# Reading an antibody interface on a Mariprofundus helix-turn-helix protein

The starting design is an antibody Fv that sits across helix, loop and strand residues of its target, a helix-turn-helix domain protein from Mariprofundus. All structures and binding changes here are computed, and none has been checked by experiment.

Target: MNSILSIAETAAIIGCSPRTFKNKLWSDKKTTLPPAHKAGRKVYFVRDEVEQWLINQPVINAPAKRRPGRPRKNAQGVA

Starting design: VH: EVQLVESGGGLVQPGGSLRLSCAASGFDFDDKLMHWVRQAPGKGLEWVGWIDPKSGDSDYADSVKGRFTISADTSKNTAYLQMNSLRAEDTAVYYCAREAQGFDYWGQGTLVTVSS VL: DIQMTQSPSSLSASVGDRVTITCRASQDIDDELAWYQQKPGKAPKLLIYSADSLQSGVPSRFSGSGSGTDFTLTISSLQPEDFATYYCQQLWSNPVTFGQGTKVEIK

Predicted structure:
Amino acid sequence: MNSILSIAETAAIIGCSPRTFKNKLWSDKKTTLPPAHKAGRKVYFVRDEVEQWLINQPVINAPAKRRPGRPRKNAQGVA
Amino acid sequence: EVQLVESGGGLVQPGGSLRLSCAASGFDFDDKLMHWVRQAPGKGLEWVGWIDPKSGDSDYADSVKGRFTISADTSKNTAYLQMNSLRAEDTAVYYCAREAQGFDYWGQGTLVTVSS
Amino acid sequence: DIQMTQSPSSLSASVGDRVTITCRASQDIDDELAWYQQKPGKAPKLLIYSADSLQSGVPSRFSGSGSGTDFTLTISSLQPEDFATYYCQQLWSNPVTFGQGTKVEIK
Repeated sequence: MNSILSIAETAAIIGCSPRTFKNKLWSDKKTTLPPAHKAGRKVYFVRDEVEQWLINQPVINAPAKRRPGRPRKNAQGVA
Repeated sequence: EVQLVESGGGLVQPGGSLRLSCAASGFDFDDKLMHWVRQAPGKGLEWVGWIDPKSGDSDYADSVKGRFTISADTSKNTAYLQMNSLRAEDTAVYYCAREAQGFDYWGQGTLVTVSS
Repeated sequence: DIQMTQSPSSLSASVGDRVTITCRASQDIDDELAWYQQKPGKAPKLLIYSADSLQSGVPSRFSGSGSGTDFTLTISSLQPEDFATYYCQQLWSNPVTFGQGTKVEIK
């Protein structure tokens, strides 16, 4: 069932405080959060999307990877 | 650095029209809500309306509904306030502000005077 | 519409005083309350968001508290640059509304 979640409910599901969640949500820096939806000025979340976002988070016990032929620092045009 | 700059204020007769601009820089313009707030001389702050630059969704204070229109041009990082059918009580300094948590950045304001 | 009532409308204080300004919302706004400082001829400046969170670059002598309907801005030791008008603002619902302002003057 697809439930509509508040900021506080979503923060609880992903394991952070509502304050930390809001700070990430409104940061000028790019941050990773579940997909956010708007109705007017209010932000809401969809349960299935939040759960899928959690499933897609990095696995902490994965073997370390080394990039072959890593480009040199200061490569031109890197955004 | 985040910067908002209003322009377009001036003297206009009652019933006239004026368009204000709010040029934004230093942040991703379509990531934040933009607001217009006005302040009549010697008075407090009055919210005028807001726009979501990404979706174009907007809303207005009752005192200006039907007369004022807020728009945004994301290619120019600019919000606009189109003011029609101006009245003496619209005389104020008009600020634009962005909303993150609170209105964290404001422009310097532009004065609109509605007088015969 | 949510009415925001500030108290007092004005006050006189000396440098070093503890200053308290209150703001009451006509309905529950959770923690969606901000405080602003405004000096003559200048735009408002955000001090506090989410009722009690200090905005970056704002001195730690400013603090906010409250939730629901009753909110307080405190200046722990008033400085010469703090003489200004202060506004509270609810962000809970449209229309966004401000308190009428509190003018803090030098005694």

Numbering runs sequentially along each chain rather than following an antibody scheme.

On the target's helical surface, R19 and K22 form salt bridges with light-chain D52 and D31. Light-chain Y49 and heavy-chain Q101 hydrogen-bond to target N23, and Q101 also rests against target K22 and W26. Nearby, target D28 pairs with heavy-chain K32 and R98.

Target R41 lies in a loop, where it pairs with heavy-chain E99, lies against heavy-chain L33 and W50, and hydrogen-bonds to light-chain N94 and the backbone of light-chain L91. In the flanking strands, target K38 pairs with heavy-chain D52, and target K42 has a backbone hydrogen bond with light-chain W92.

Each mutant is made from, and compared with, the best design so far, called the working design.

## Contacts with target R41, K38 and N23

Q: What happens with heavy-chain E99D and light-chain V96R together?

A: The mutant comes out far behind in the prediction. E99, in CDR-H3, paired with target R41, which V96 only grazed, and the new complex cannot be placed reliably. Aspartate may be too short, or the added arginine may repel R41; the pair cannot tell us which.

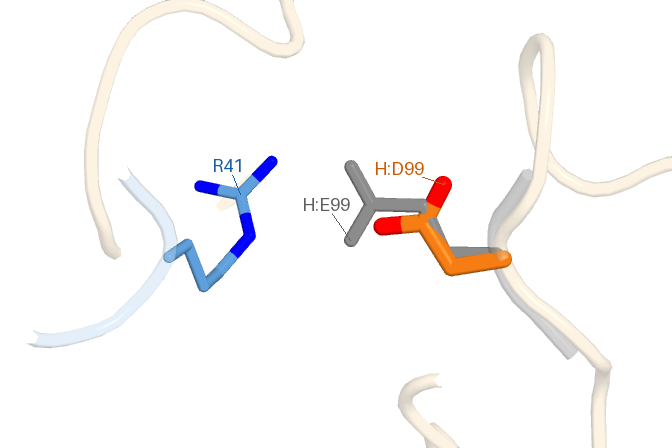
Heavy-chain E99D near target R41, overlaid on the earlier pose, with the old side chain gray, the new one orange and the target blue. Throughout, dashed lines are the polar contacts of just the one model drawn; the description keeps to bonds found in a majority of the models.

Q: What does heavy-chain D52N do in CDR-H2?

A: The modelled interface deteriorates sharply. D52 formed a salt bridge with target K38, and with asparagine no dependable pose emerges. The two side chains are nearly the same size, so the lost charge is the likely cause.

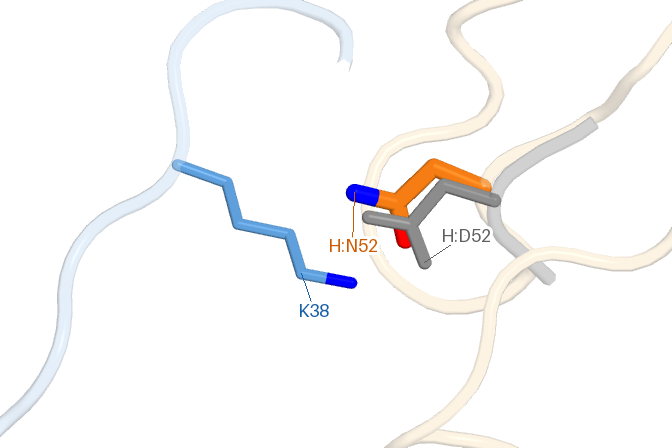
Heavy-chain D52N beside target K38.

Q: How does the framework mutation light-chain Y49K fare?

A: It is far inferior by the score. Y49 hydrogen-bonded to target N23, whereas the mutant's placement is uncertain. Lysine removes a ring and brings positive charge toward a basic helix, and either could matter.

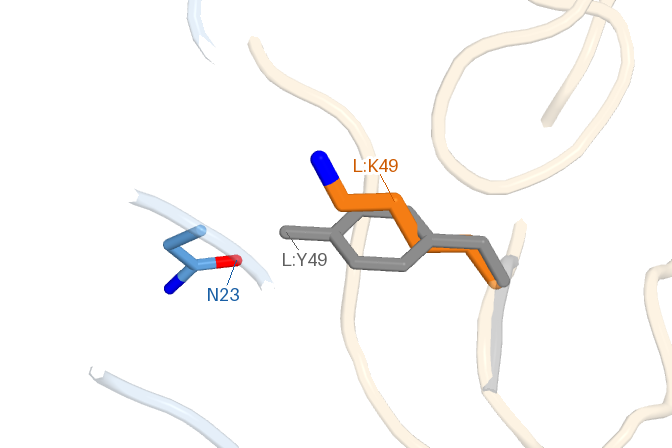
Light-chain Y49K near target N23, overlaid on the earlier pose.

Q: What follows from light-chain L91W and S93W in CDR-L3?

A: The pair falls far behind in the prediction. L91 held target R41 through its backbone, S93 brushed it, and the mutant has no trustworthy pose. The large rings may crowd the arginine's site.

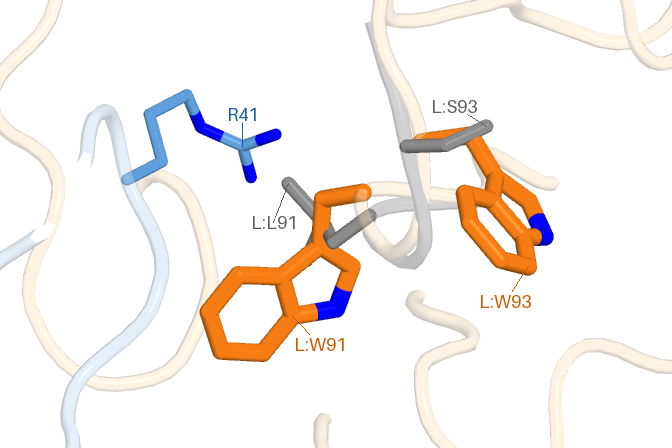
Light-chain L91W and S93W around target R41, overlaid on the earlier pose.

## The heavy-chain CDR-H1 and CDR-H2 loops

Q: What is the effect of heavy-chain S55D?

A: The score is essentially unchanged, so the starting design remains the working design. S55 had no consistent contact, while D55 forms a salt bridge with target K38. Heavy-chain D57 also pairs with K38, and heavy-chain D52 gains packing against it. These additions bring no net predicted gain, perhaps because K38 already has an acidic partner on this loop.

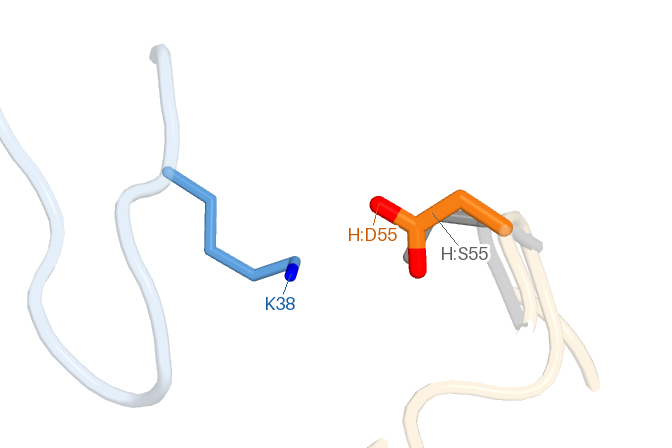
Heavy-chain S55D beside target K38.

Q: How do heavy-chain L33V and light-chain D31V perform?

A: The modelled interface deteriorates. L33 lay against target R41 and D31 paired with target K22, but the mutant's pose is too uncertain to interpret. Valine shortens the first side chain and strips the charge from the second, so either may be responsible.

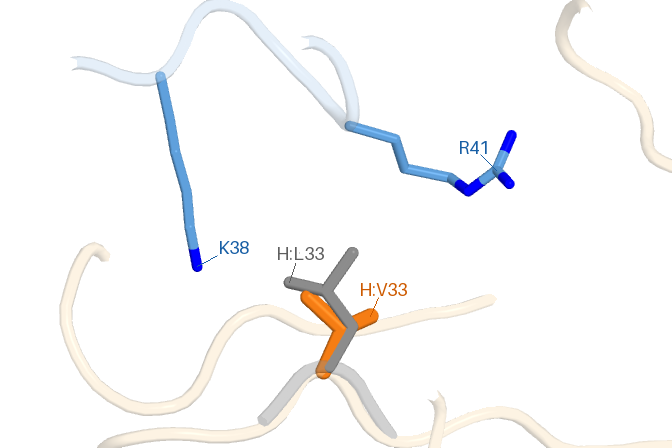
Heavy-chain L33V near target K38 and R41, overlaid on the earlier pose.

Q: What about heavy-chain L33D?

A: This mutant comes out far ahead in the prediction and becomes the working design. Where leucine rested against target R41, aspartate forms a salt bridge with target K38, and heavy-chain H35 now contacts R41. An acid plausibly suits a position between two basic residues better than a hydrocarbon does.

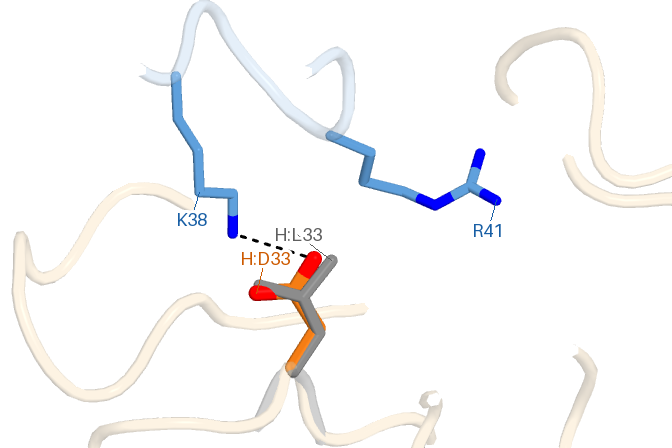
Heavy-chain L33D with target K38 and R41.

Q: With heavy-chain D33 present, what does heavy-chain S55D do?

A: It is now far inferior by the score. Neither the serine nor the aspartate keeps a contact with the target. With heavy-chain D33 and D52 already serving target K38, another acid may add only repulsion. The same mutation can fare differently once its surroundings change.

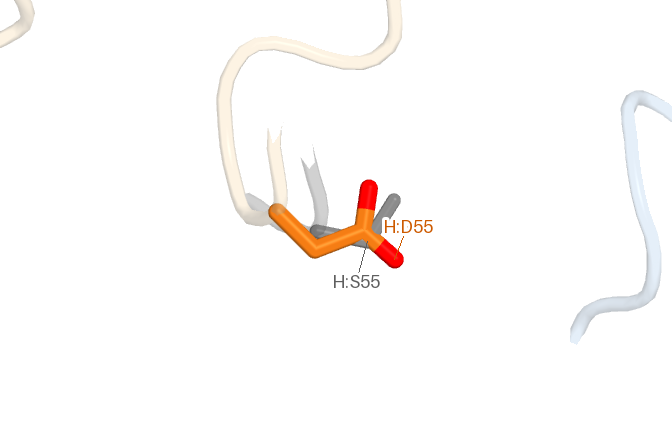
Heavy-chain S55D, with no target residue close enough to be drawn.

## The light chain, from CDR-L3 to CDR-L2

Q: What comes of light-chain L91D?

A: The modelled interface deteriorates greatly. The backbone hydrogen bond to target R41 disappears, and D91 only skims target R41 and K42. Leucine may help hold this backbone in place, a job that a charged side chain would do poorly.

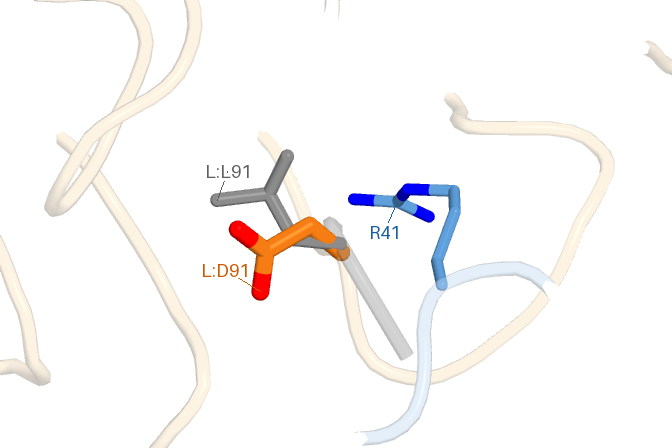
Light-chain L91D beside target R41.

Q: How do light-chain Y49K and S53N fare together?

A: The mutant is superior by the score, and both mutations join the working design. K49 makes only faint contact with target N23. Meanwhile position 53 trades serine's hydrogen bond to target R19 for an asparagine that lies against R19 and hydrogen-bonds to N23. Heavy-chain A100 gains contact with target W26, and heavy-chain H35 leaves target R41.

N53 may take over the tyrosine's role. However, S53N is never tested alone, and the earlier Y49K mutant lacked heavy-chain D33, so the credit belongs to the pair.

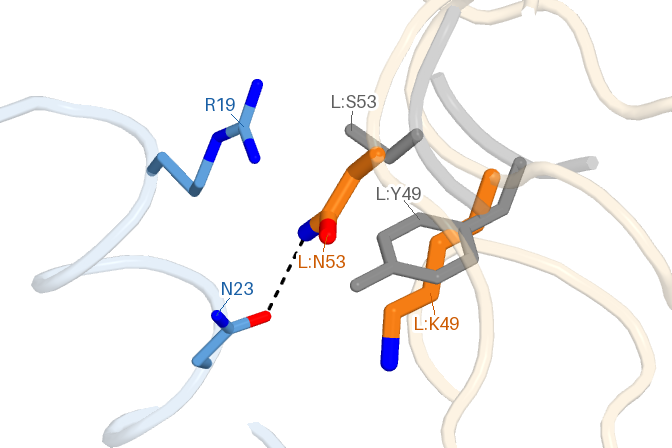
Light-chain S53N and Y49K with target R19 and N23.

## The acidic residues and their neighbours

Q: What results from heavy-chain D33I and D52S?

A: The mutant lands far behind in the prediction. Both aspartates paired with target K38, and without them no reliable pose is found. This agrees with the earlier signs that K38 needs negative charge nearby.

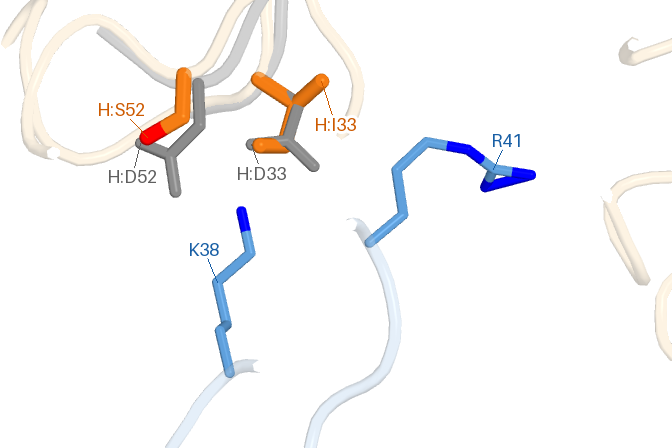
Heavy-chain D33I and D52S near target K38 and R41, overlaid on the earlier pose.

Q: What do heavy-chain E99W and light-chain N53F change?

A: By the score, the result is far inferior. W99 gives up the salt bridge to target R41 and meets target W26, which heavy-chain A100 no longer touches. F53 lies against target R19 and N23 but cannot make asparagine's hydrogen bond. Aromatic packing seems a poor exchange for these polar contacts, though the two effects cannot be separated.

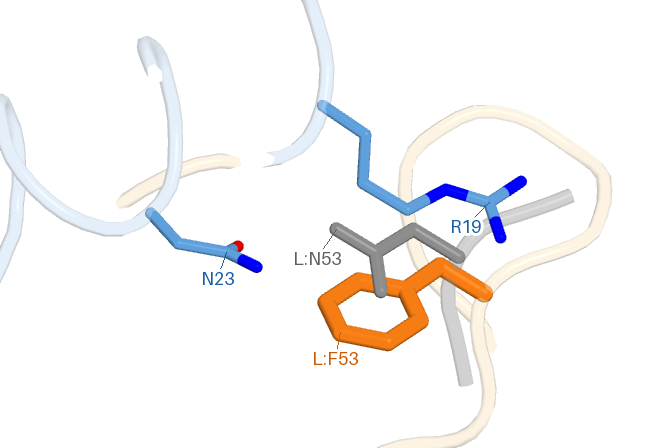
Light-chain N53F with target R19 and N23.

Q: How do heavy-chain F27Y and light-chain D52W compare with the working design?

A: They come out behind in the prediction. Position 27 only grazes target D28 with either ring. W52 replaces the salt bridge to target R19 with packing, and light-chain N53 loses its contact with R19. Heavy-chain K32 gains a hydrogen bond to the backbone of target S27. The lost charge pair is the likelier cause, but it is not isolated.

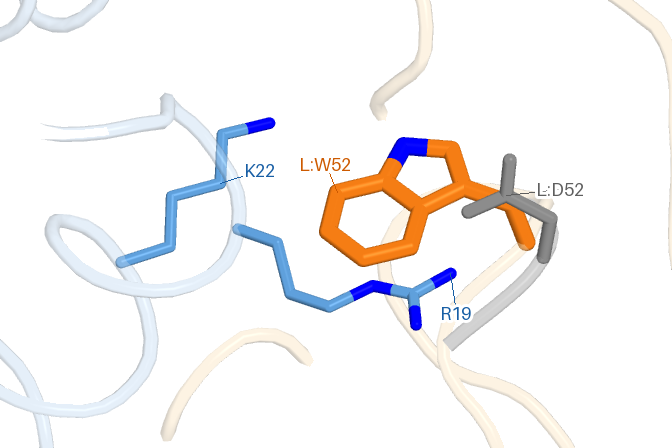
Light-chain D52W with target R19 and K22.

Q: What does heavy-chain D33S do?

A: The modelled interface deteriorates markedly. The salt bridge to target K38 is lost, and S33 instead touches target R19, on another part of the site, suggesting that the antibody has shifted. A small polar side chain apparently cannot stand in for the acid.

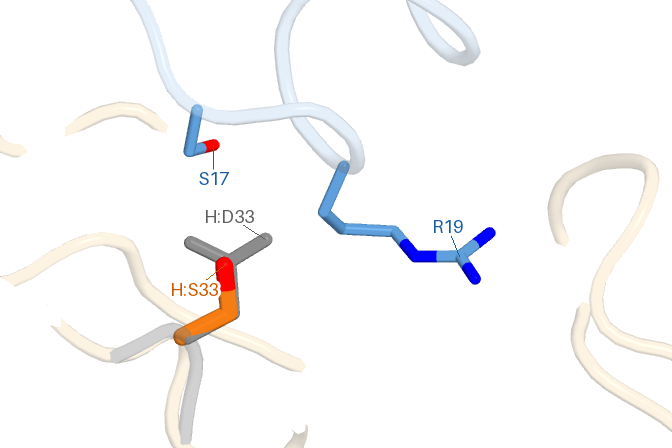
Heavy-chain D33S with target S17 and R19, the old binder overlaid on the new pose.

## Around target G40, R41 and K42

Q: What is the outcome of heavy-chain W50E?

A: It is inferior by the score. Tryptophan covered target G40 and R41, whereas glutamate forms a salt bridge with R41. Light-chain N94 slips from a hydrogen bond to simple contact with R41. Light-chain W92 gains packing against target K42, but light-chain E32 loses its salt bridge to that lysine. A broad ring probably fits this loop better than another acid.

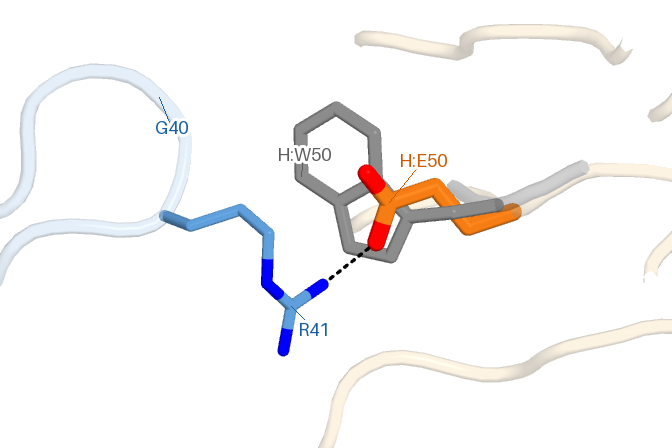
Heavy-chain W50E with target G40 and R41.

Q: How does light-chain W92M fare?

A: The prediction puts it about level with the working design, and it is not kept. Methionine preserves the backbone hydrogen bond to target K42, so the ring itself appears dispensable.

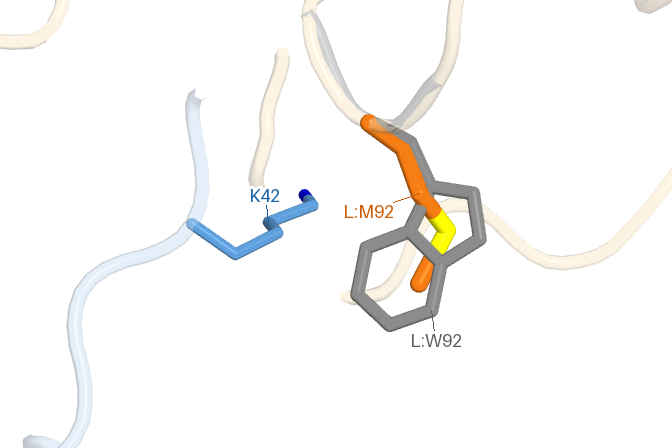
Light-chain W92M beside target K42.

Q: What happens with light-chain L91V and N94D?

A: The modelled interface holds roughly steady, and the working design stays as it is. V91 keeps the backbone hydrogen bond to target R41, D94 turns a hydrogen bond with R41 into a salt bridge, and heavy-chain H35 regains contact there. Extra charge may add little beside heavy-chain E99, or the two mutations may offset each other.

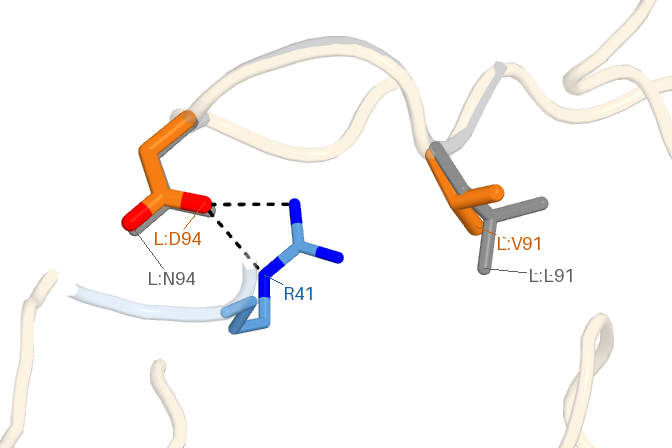
Light-chain L91V and N94D around target R41.

Q: And light-chain N53R with N94P?

A: This mutant comes out far behind in the prediction. N53 contacted target R19 and N23, N94 hydrogen-bonded to target R41, and the new complex has no well-defined pose. Arginine may repel R19, while proline removes a polar side chain and constrains CDR-L3. Either could explain the result.

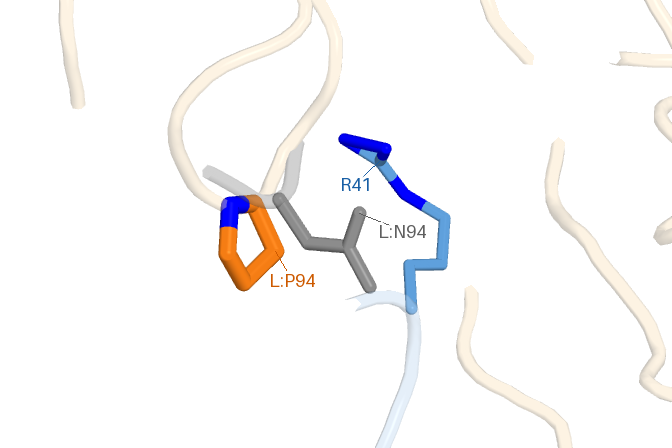
Light-chain N94P near target R41, overlaid on the earlier pose.

## The whole interface

The best design carries heavy-chain L33D with light-chain Y49K and S53N. It comes out far ahead of the start in the prediction, and its interface is modelled with confidence.

Final design: VH: EVQLVESGGGLVQPGGSLRLSCAASGFDFDDKDMHWVRQAPGKGLEWVGWIDPKSGDSDYADSVKGRFTISADTSKNTAYLQMNSLRAEDTAVYYCAREAQGFDYWGQGTLVTVSS VL: DIQMTQSPSSLSASVGDRVTITCRASQDIDDELAWYQQKPGKAPKLLIKSADNLQSGVPSRFSGSGSGTDFTLTISSLQPEDFATYYCQQLWSNPVTFGQGTKVEIK

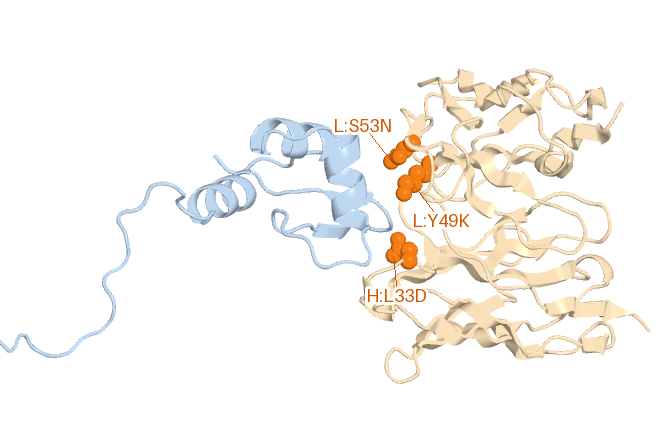
The final complex, with the target pale blue, the binder pale orange and the side chains that differ from the start as orange spheres.

The predictions favor well-placed acids against this largely basic surface. The clearest case is target K38, which wants aspartate at both heavy-chain 33 and 52. The favored design also pairs heavy-chain E99 with target R41, and light-chain D52, D31 and E32 with target R19, K22 and K42 respectively, though these acids are not tested singly. Target D28 takes the opposite charge, from heavy-chain K32 and R98.

Among uncharged contacts, the predictions favor tryptophan at heavy-chain 50 over target G40 and R41, and polar partners for target N23: heavy-chain Q101 and light-chain N53, the latter alongside light-chain K49. Target W26 rests against heavy-chain K32, A100 and Q101. CDR-L3 contributes backbone hydrogen bonds, tolerating leucine or valine at 91 and tryptophan or methionine at 92, with asparagine or aspartate at 94 facing target R41.

They disfavor neutralizing the partners of target K38, trading polar contacts for bulky rings, and crowding CDR-L3. They also disfavor adding acids indiscriminately: light-chain 91 and heavy-chain 50 both fare worse with one, as does heavy-chain 55 once D33 is present.